Interviewer: What chemical problem does this site pose for a nanobody?

Designer: The target is Jac1, a mitochondrial J-type co-chaperone from Schizosaccharomyces pombe. The site is helical, with methionines lying among many acidic side chains, so a binder has to cover greasy surface without stranding the charges beside it. Every structure and binding effect discussed here is computed rather than measured.

Interviewer: The target sequence is FHSSSCQSEAKNFYKQFEGDISDPPPKGPFDIDLGALKSSYLRKMKTLHPDVAQGKDAALAQRDSAELSKAYNTLKAPLTRAEYILQLQGINPVSEDISNSDPEFLMEIMDVHENISASRDSPEKLLQLSQENQGRKVQEINEIRKAMESSNWDSALLYVNRLRYWNTIDKILHDL

The starting nanobody is EVQLVESGGGLVQPGGSLTLSCAASGFTFSEHWLAWYRQAPGKKRELVAGILSGGSTWYMDSVKGRFTISRDNAKNSVYLQMNSLRAEDTAVYYCATQIYTKYTYMDVWGQGTLVTVSS

Folding the sequences together gives this model.
């Protein structure tokens, strides 16, 4: 007898760094000490490298290092960290219903796309748009932090969806 | 130094018309969307109409066909032409925009102008 709940406990990304970073919201803060996270990751990765694994199956060490890398990469970035925290709360982070009910946000997205299109031949204007988009991302991250630390999961989901749109725009601007 | 100043509110009878104006200063007007919001007593502030920097427009369902938003970039102004006014259009109307920098943003609101539709 084995259940997916046992496997889910073993794959909790915060548990992989237990003792080195705080618990997730609502018990701990949304922000992570990224220096502490990186140091913990590098130290644990050294013990899992196949060349230094003693008495262990190399395939098991490779699987464990892949899981640690996924945990690290998920927790180090605010969007993927927030999406993971929502999953821990049993919430699907890509809910379509919230994005469809905000006409003001959709207008803001459309306006940014129009400005990018109008500015394609101006490196100076594209840099300005990229800087403004970083400001949008920072604002959404601040709202996510407030929502998660107060256990307002509906608000957290709303702002996670908003941040995802701005990350997509960030990629569009960088690929130009 | 960033300002939005509304004008044109007043008392009007049902079925009448009114034009609201919003004069902007302190930012590059042509690069920003602008919107009109309204707030009736005891109700939430709601988005009425918006106009994008490129001129595209949006309207809430209850005002579509009656209200027209427009902008004049040479005068740094946005307008709301309100026709076929109804009692439920009674509210304080606000002009607003958002300005983002790399690290912060600014919500910019006017002081509001009162529209009263009463017979």
């Amino acid at each position: 007898f084995h259940s997916s709940s046992c496997q889910s406990e073993a794959k909790n990304f915060y548990k992989q760094f237990e003792g080195d970073i705080s618990d997730p919201p609502p018990k701990g803060p949304f922000d992570i000490d990224l220096g502490a996270l990186k140091s913990s990751y590098l130290r644990k990765m050294k013990t899992l490298h196949p060349d230094v694994a003693q008495g262990k199956d190399a395939a098991l060490a490779q699987r464990d290092s892949a899981e640690l890398s996924k945990a690290y990469n998920t927790l180090k970035a605010p969007l993927t960290r927030a999406e993971y925290i929502l999953q821990l709360q049993g919430i699907n982070p890509v809910s379509e219903d919230i994005s469809n009910s905000d006409p003001e946000f959709l207008m803001e997205i459309m306006d940014v796309h129009e400005n990018i299109s109008a500015s394609r031949d101006s490196p100076e204007k594209l840099l300005q748009l990229s800087q403004e988009n970083q400001g949008r991302k920072v604002q959404e991250i601040n709202e996510i932090r407030k929502a998660m630390e107060s256990s307002n999961w509906d608000s957290a989901l709303l702002y996670v969806n908003r941040l995802r749109y701005w990350n997509t725009i960030d990629k569009i601007l960088h690929d130009l | 130094e960033v300002q939005l100043v509304e004008s044109g509110g007043g008392l009007v009878q049902p079925g009448g018309s009114l034009t609201l104006s919003c004069a902007a200063s302190g930012f590059t007007f042509s690069e920003h969307w602008l919107a009109w919001y309204r707030q009736a007593p005891g109700k939430k502030r709601e988005l009425v109409a918006g106009i994008l920097s490129g001129g595209s427009t949006w309207y809430m369902d209850s005002v579509k066909g009656r209200f027209t938003i427009s902008r004049d970039n040479a005068k740094n102004s946005v307008y709301l032409q309100m026709n076929s006014l109804r009692a439920e259009d009674t509210a304080v109307y606000y002009c607003a925009t958002q300005i983002y920098t790399k690290y912060t943003y600014m919500d910019v609101w006017g002081q509001g102008t009162l529209v009263t539709v009463s017979s």

Numbering runs sequentially along each chain, not by an antibody scheme. Suppose the binder takes Trp33→Ile in CDR1. What happens to binding?

Designer: It is predicted to weaken. The tryptophan rests against target Met107 and Asp111. Isoleucine keeps both and adds Glu108, but the binder's Leu52 and Gly54 lose contact with target Glu114, and new CDR3 contacts do not compensate. The large ring may help seat the neighbouring loop. The starting design remains the parent, meaning the best so far.

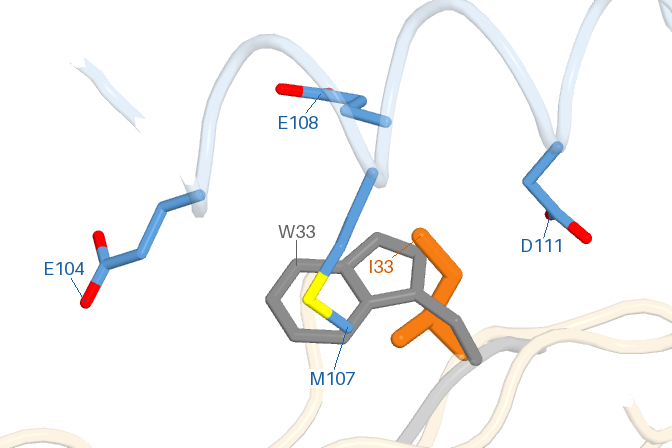
Trp33→Ile is shown with the old side chain gray, the new one orange, and target Glu104, Met107, Glu108 and Asp111 blue. In every panel, a dashed line is a polar contact in that particular model; the text goes by what most predictions agree on, which may be fewer bonds.

Interviewer: Does Tyr100→Met, in CDR3, damage binding?

Designer: It does, severely, in the prediction. Tyrosine hydrogen-bonds to target Glu108 and lies against Glu132, Gly135 and Arg136. The methionine variant has no reliable bound arrangement to inspect. Glycine leaves an open patch on a helix, which a flat ring plausibly covers better than a flexible chain.

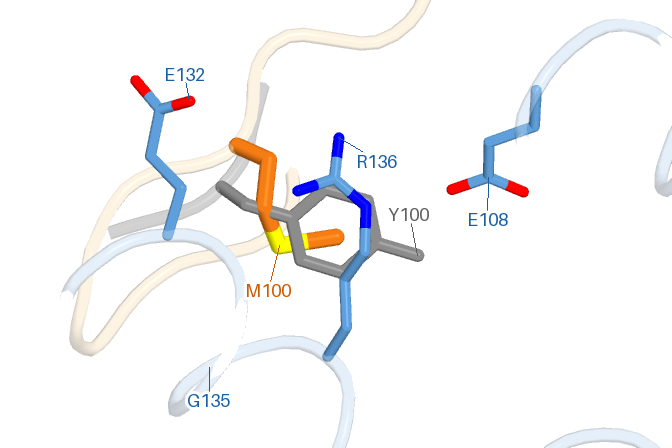
Tyr100→Met is shown with target Glu108, Glu132, Gly135 and Arg136.

Interviewer: What would you expect from Tyr100→Lys, if anything?

Designer: Much weaker predicted binding. Lysine might seem suited to the glutamates around the tyrosine, yet this variant cannot be placed on the target with confidence. Positive charge apparently cannot replace the ring's packing, so the parent stands.

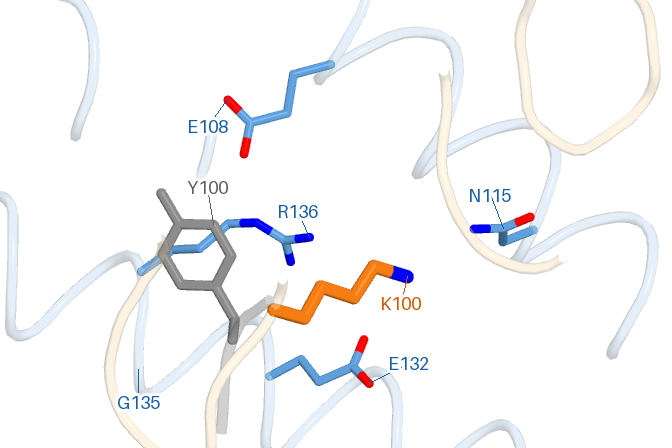
Tyr100→Lys is shown with target Glu108, Asn115, Glu132, Gly135 and Arg136.

Interviewer: Suppose Tyr100→Trp goes in. What happens?

Designer: Modelled binding improves, and this variant becomes the parent. Tryptophan gives up the hydrogen bond to target Glu108 but still covers Glu132, Gly135 and Arg136. Nearby, binder Lys102 gains a backbone hydrogen bond with target Glu132, and binder Tyr103 settles against target Gln131 and Gln134. Taken with methionine and lysine, this suggests that a broad aromatic face matters more than the hydroxyl.

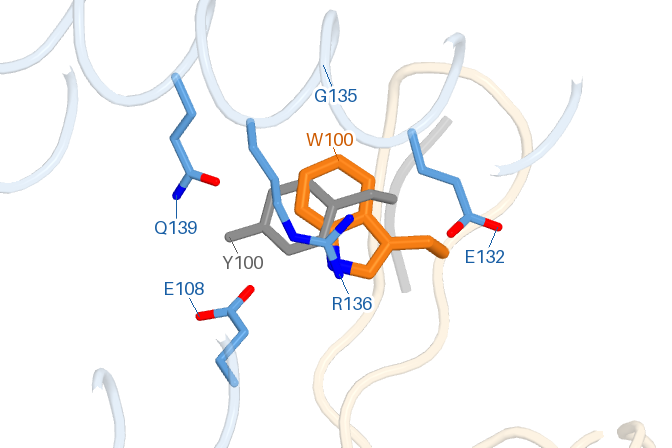
Tyr100→Trp is shown with target Glu108, Glu132, Gly135, Arg136 and Gln139.

Interviewer: Does Gln98→Lys, also in CDR3, harm binding?

Designer: It doesn't; predicted binding holds steady. Glutamine only grazes target Glu108, whereas lysine forms salt bridges with Glu104 and Glu108. Other contacts shift both ways, with binder Trp100 leaving target Arg136, for example, so gains and losses may cancel. The edit is not kept.

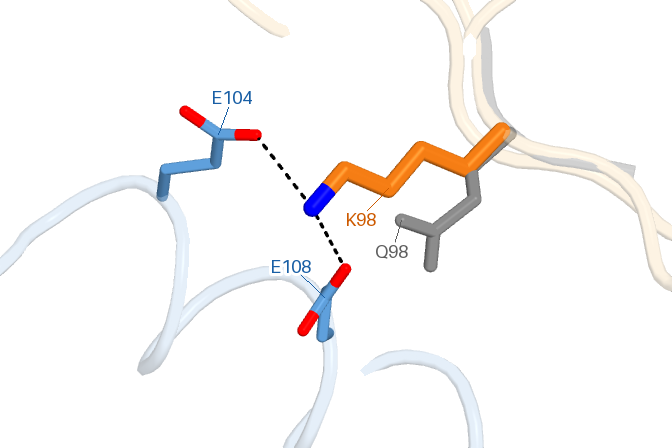
Gln98→Lys is shown with target Glu104 and Glu108.

Interviewer: What do you expect Gly55→Arg, in CDR2, to do?

Designer: Probably nothing, going by the prediction. Glycine sits at the fringe of target Glu114, and arginine engages it no better, although a few contacts change elsewhere. Adding positive charge near an acidic surface seems insufficient without a definite partner. The parent keeps glycine.

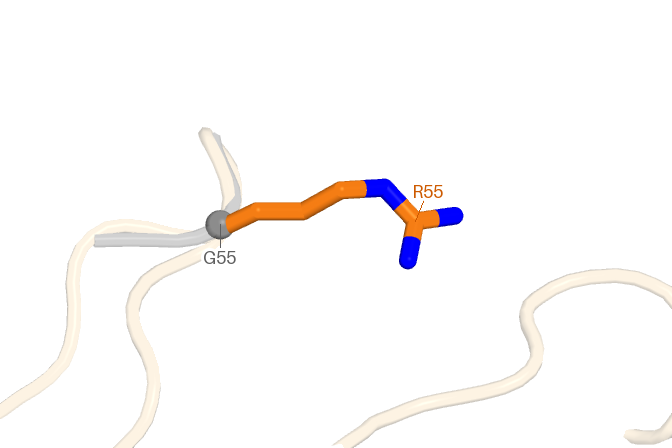
Gly55→Arg is shown with no target residue close enough to draw.

Interviewer: Suppose the binder carries Gly50→Ile in CDR2. What follows?

Designer: Computed binding falls sharply, so glycine stays. It makes only marginal contact with target Met107, and the isoleucine variant yields no trustworthy complex. My inference is that a branched side chain has too little room here.

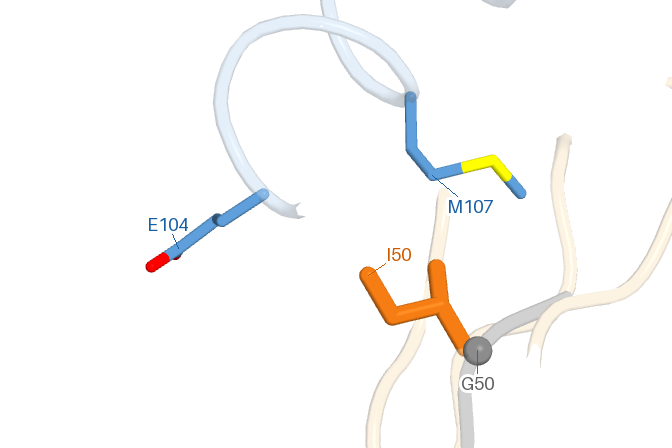
Gly50→Ile is shown with target Glu104 and Met107.

Interviewer: Is Gln98→Arg damaging?

Designer: No, predicted binding improves, and the edit joins the parent. A glancing contact with target Glu108 becomes a salt bridge, and binder Trp100 gains a hydrogen bond to the same glutamate. Since lysine also forms salt bridges here without benefit, arginine's reach and flat guanidinium group may supply the charge while disturbing its neighbours less.

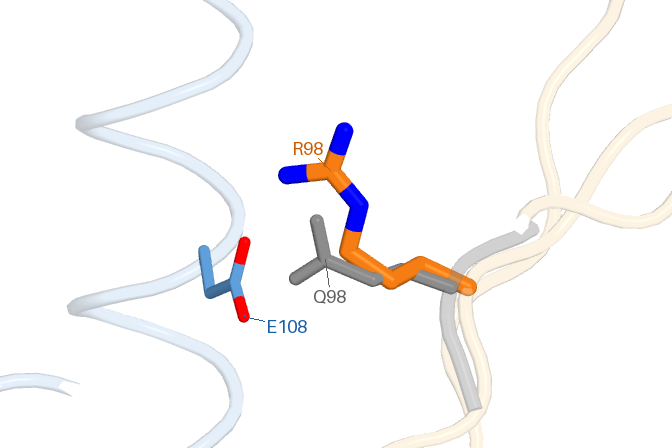
Gln98→Arg is shown with target Glu108.

Interviewer: What should Arg98→Glu do to binding strength?

Designer: It is expected to reduce it greatly. The edit removes the salt bridge to target Glu108, and no dependable binding geometry emerges. Repulsion between carboxylates is the likely reason. Arginine stays.

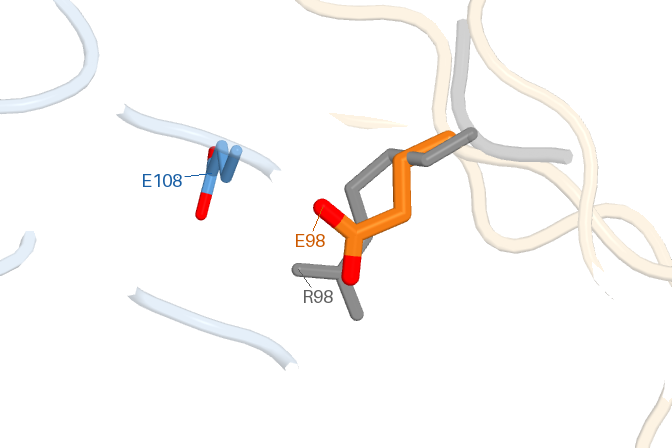
Arg98→Glu is shown with target Glu108.

Interviewer: Suppose Leu52→Lys is introduced in CDR2. What then?

Designer: Predicted binding is far weaker, and the parent is unchanged. Leucine nestles among target Met107, Met110, Asp111 and Glu114. With lysine the binder's placement is uncertain, so I can only infer that burying a charge beside the methionines costs more than the acids repay.

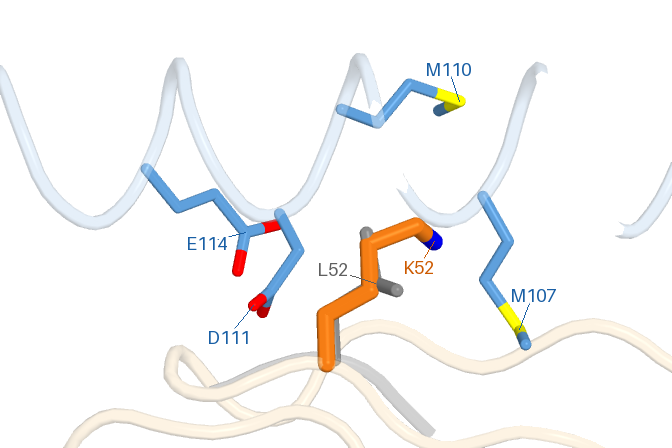
Leu52→Lys is shown with target Met107, Met110, Asp111 and Glu114.

Interviewer: Does Leu52→Thr hurt binding?

Designer: It doesn't; modelled binding strengthens, making this the parent. Threonine lets go of target Met107, stays against Met110, Asp111 and Glu114, and adds a hydrogen bond to Glu114. A small, neutral side chain with both a methyl and a hydroxyl seems to suit this boundary between greasy and acidic surface.

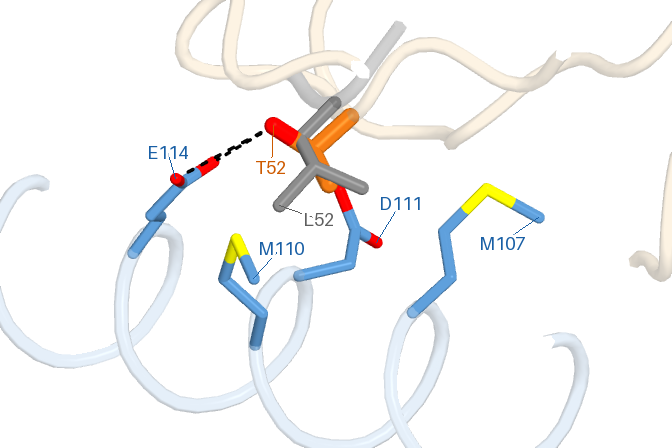
Leu52→Thr is shown with target Met107, Met110, Asp111 and Glu114.

Interviewer: What would you expect of Ser56→Lys/Lys102→Thr, in CDR2 and CDR3?

Designer: Little change in predicted binding. Binder Ser56 touches target Met110 and hydrogen-bonds to Glu114, while lysine merely brushes that area. At binder position 102, threonine trades a backbone hydrogen bond with target Glu132 for a hydrogen bond and packing with Gln131. The edits may offset each other or both be neutral, and neither is carried forward.

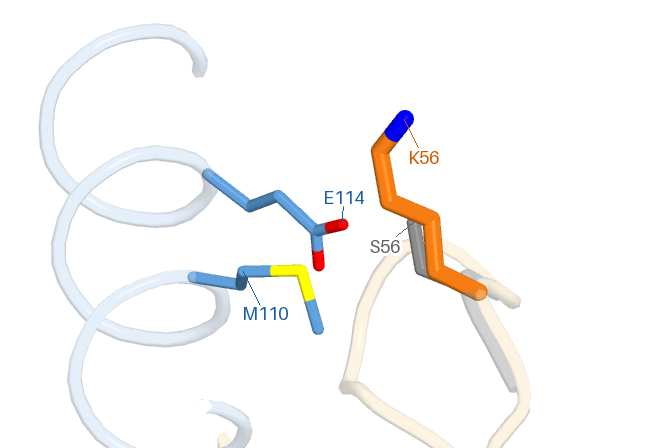
Ser56→Lys is shown with target Met110 and Glu114.

Interviewer: Suppose His32→Val/Thr52→Met goes into CDR1 and CDR2. What happens?

Designer: Computed binding stays about level, so the parent remains. Binder His32 skims target Asp111, and valine finds no steady partner. Methionine at binder position 52 reaches target Met107 but forfeits the hydrogen bond to Glu114. Hydrogen bonds to target Glu104, Glu108 and Asn115 also disappear. Extra packing may balance those losses, though the two edits cannot be judged separately.

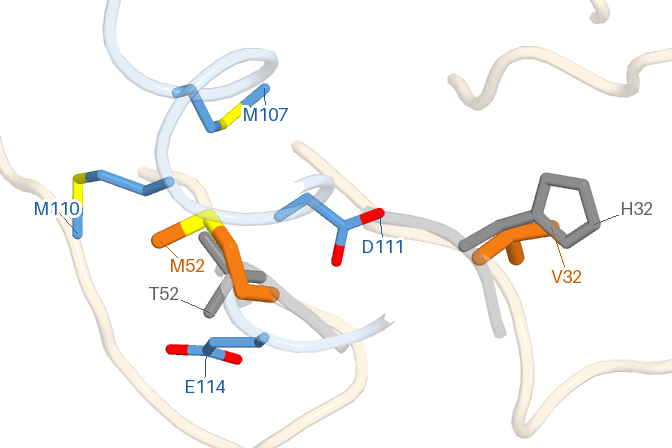
His32→Val/Thr52→Met is shown with target Met107, Met110, Asp111 and Glu114.

Interviewer: Does His32→Arg/Trp58→Val, in the same two loops, damage binding?

Designer: No, binding is predicted to improve, and both edits enter the parent. Binder Arg32 replaces a faint contact at target Asp111 with a salt bridge to Glu132. Binder Val58 fits against target Pro103, Leu106 and Met107, where the parent's tryptophan rests only on Pro103. Binder Trp100 does lose its hydrogen bond to target Glu108. The gain could come from the charge pair, the closer fit or both.

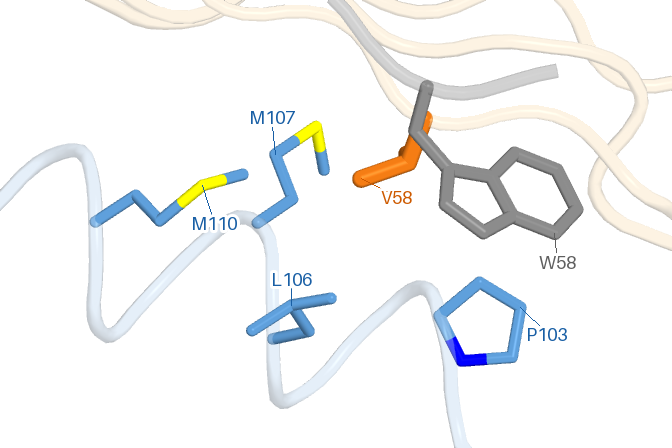
Trp58→Val is shown with target Pro103, Leu106, Met107 and Met110.

Interviewer: What do you expect Thr52→Arg to do, if anything?

Designer: Weaken binding, according to the prediction, so threonine stays. Arginine replaces the hydrogen bond to target Glu114 with a salt bridge and also reaches Met107, so its own contacts do not explain the decline. However, binder Leu47 comes away from target Pro103 and Glu104, and binder Ser56 from target Met110. As with lysine, a long charged side chain may be hard to accommodate here.

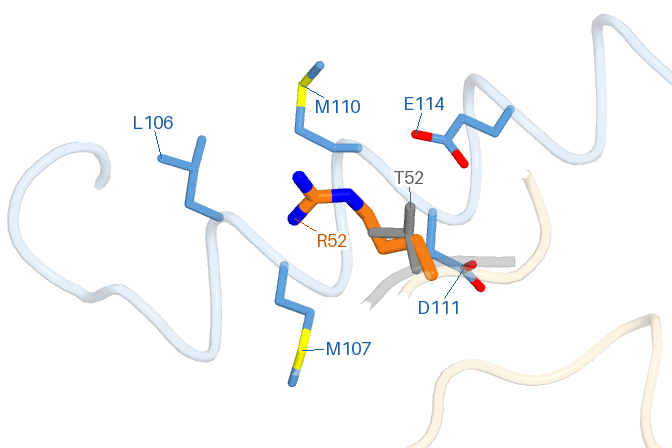
Thr52→Arg is shown with target Leu106, Met107, Met110, Asp111 and Glu114.

Interviewer: Which design ranks best overall?

Designer: The one carrying His32→Arg/Leu52→Thr/Trp58→Val/Gln98→Arg/Tyr100→Trp. Its predicted binding is far better than the starting design's, and its interface is modelled with confidence.

Its sequence is EVQLVESGGGLVQPGGSLTLSCAASGFTFSERWLAWYRQAPGKKRELVAGITSGGSTVYMDSVKGRFTISRDNAKNSVYLQMNSLRAEDTAVYYCATRIWTKYTYMDVWGQGTLVTVSS

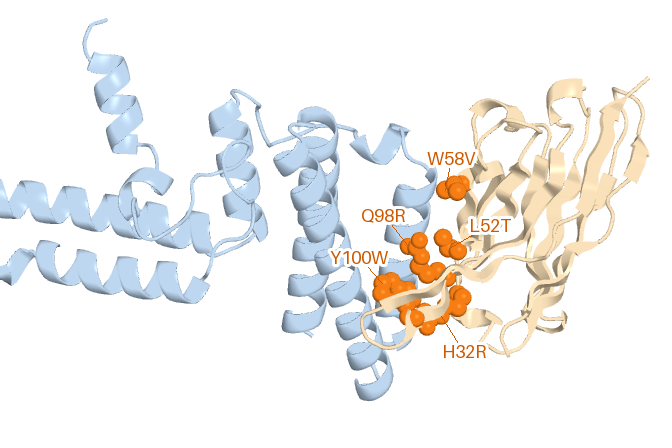
The whole final complex is shown with the target pale blue, the binder pale orange, and side chains that differ from the start as orange spheres.

Interviewer: So what does this target want from a binder?

Designer: The predictions favor large aromatic side chains at two binder positions: Trp100 over target Glu132, Gly135 and Arg136, and Trp33 over target Met107 and Asp111. They favor arginine at binder position 98, paired with target Glu108, and an uncharged residue at binder position 52, where threonine can both pack and hydrogen-bond to target Glu114. Binder Arg32 and Val58 are supported as a pair, one meeting target Glu132 and the other the hydrophobic patch around target Leu106.

On the binder, they argue against methionine or lysine at 100, an acid at 98, long positive side chains at 52, and bulk in place of Gly50. Acidic as this site is, positive charge appears to help only where it reaches a partner and leaves the surrounding packing intact.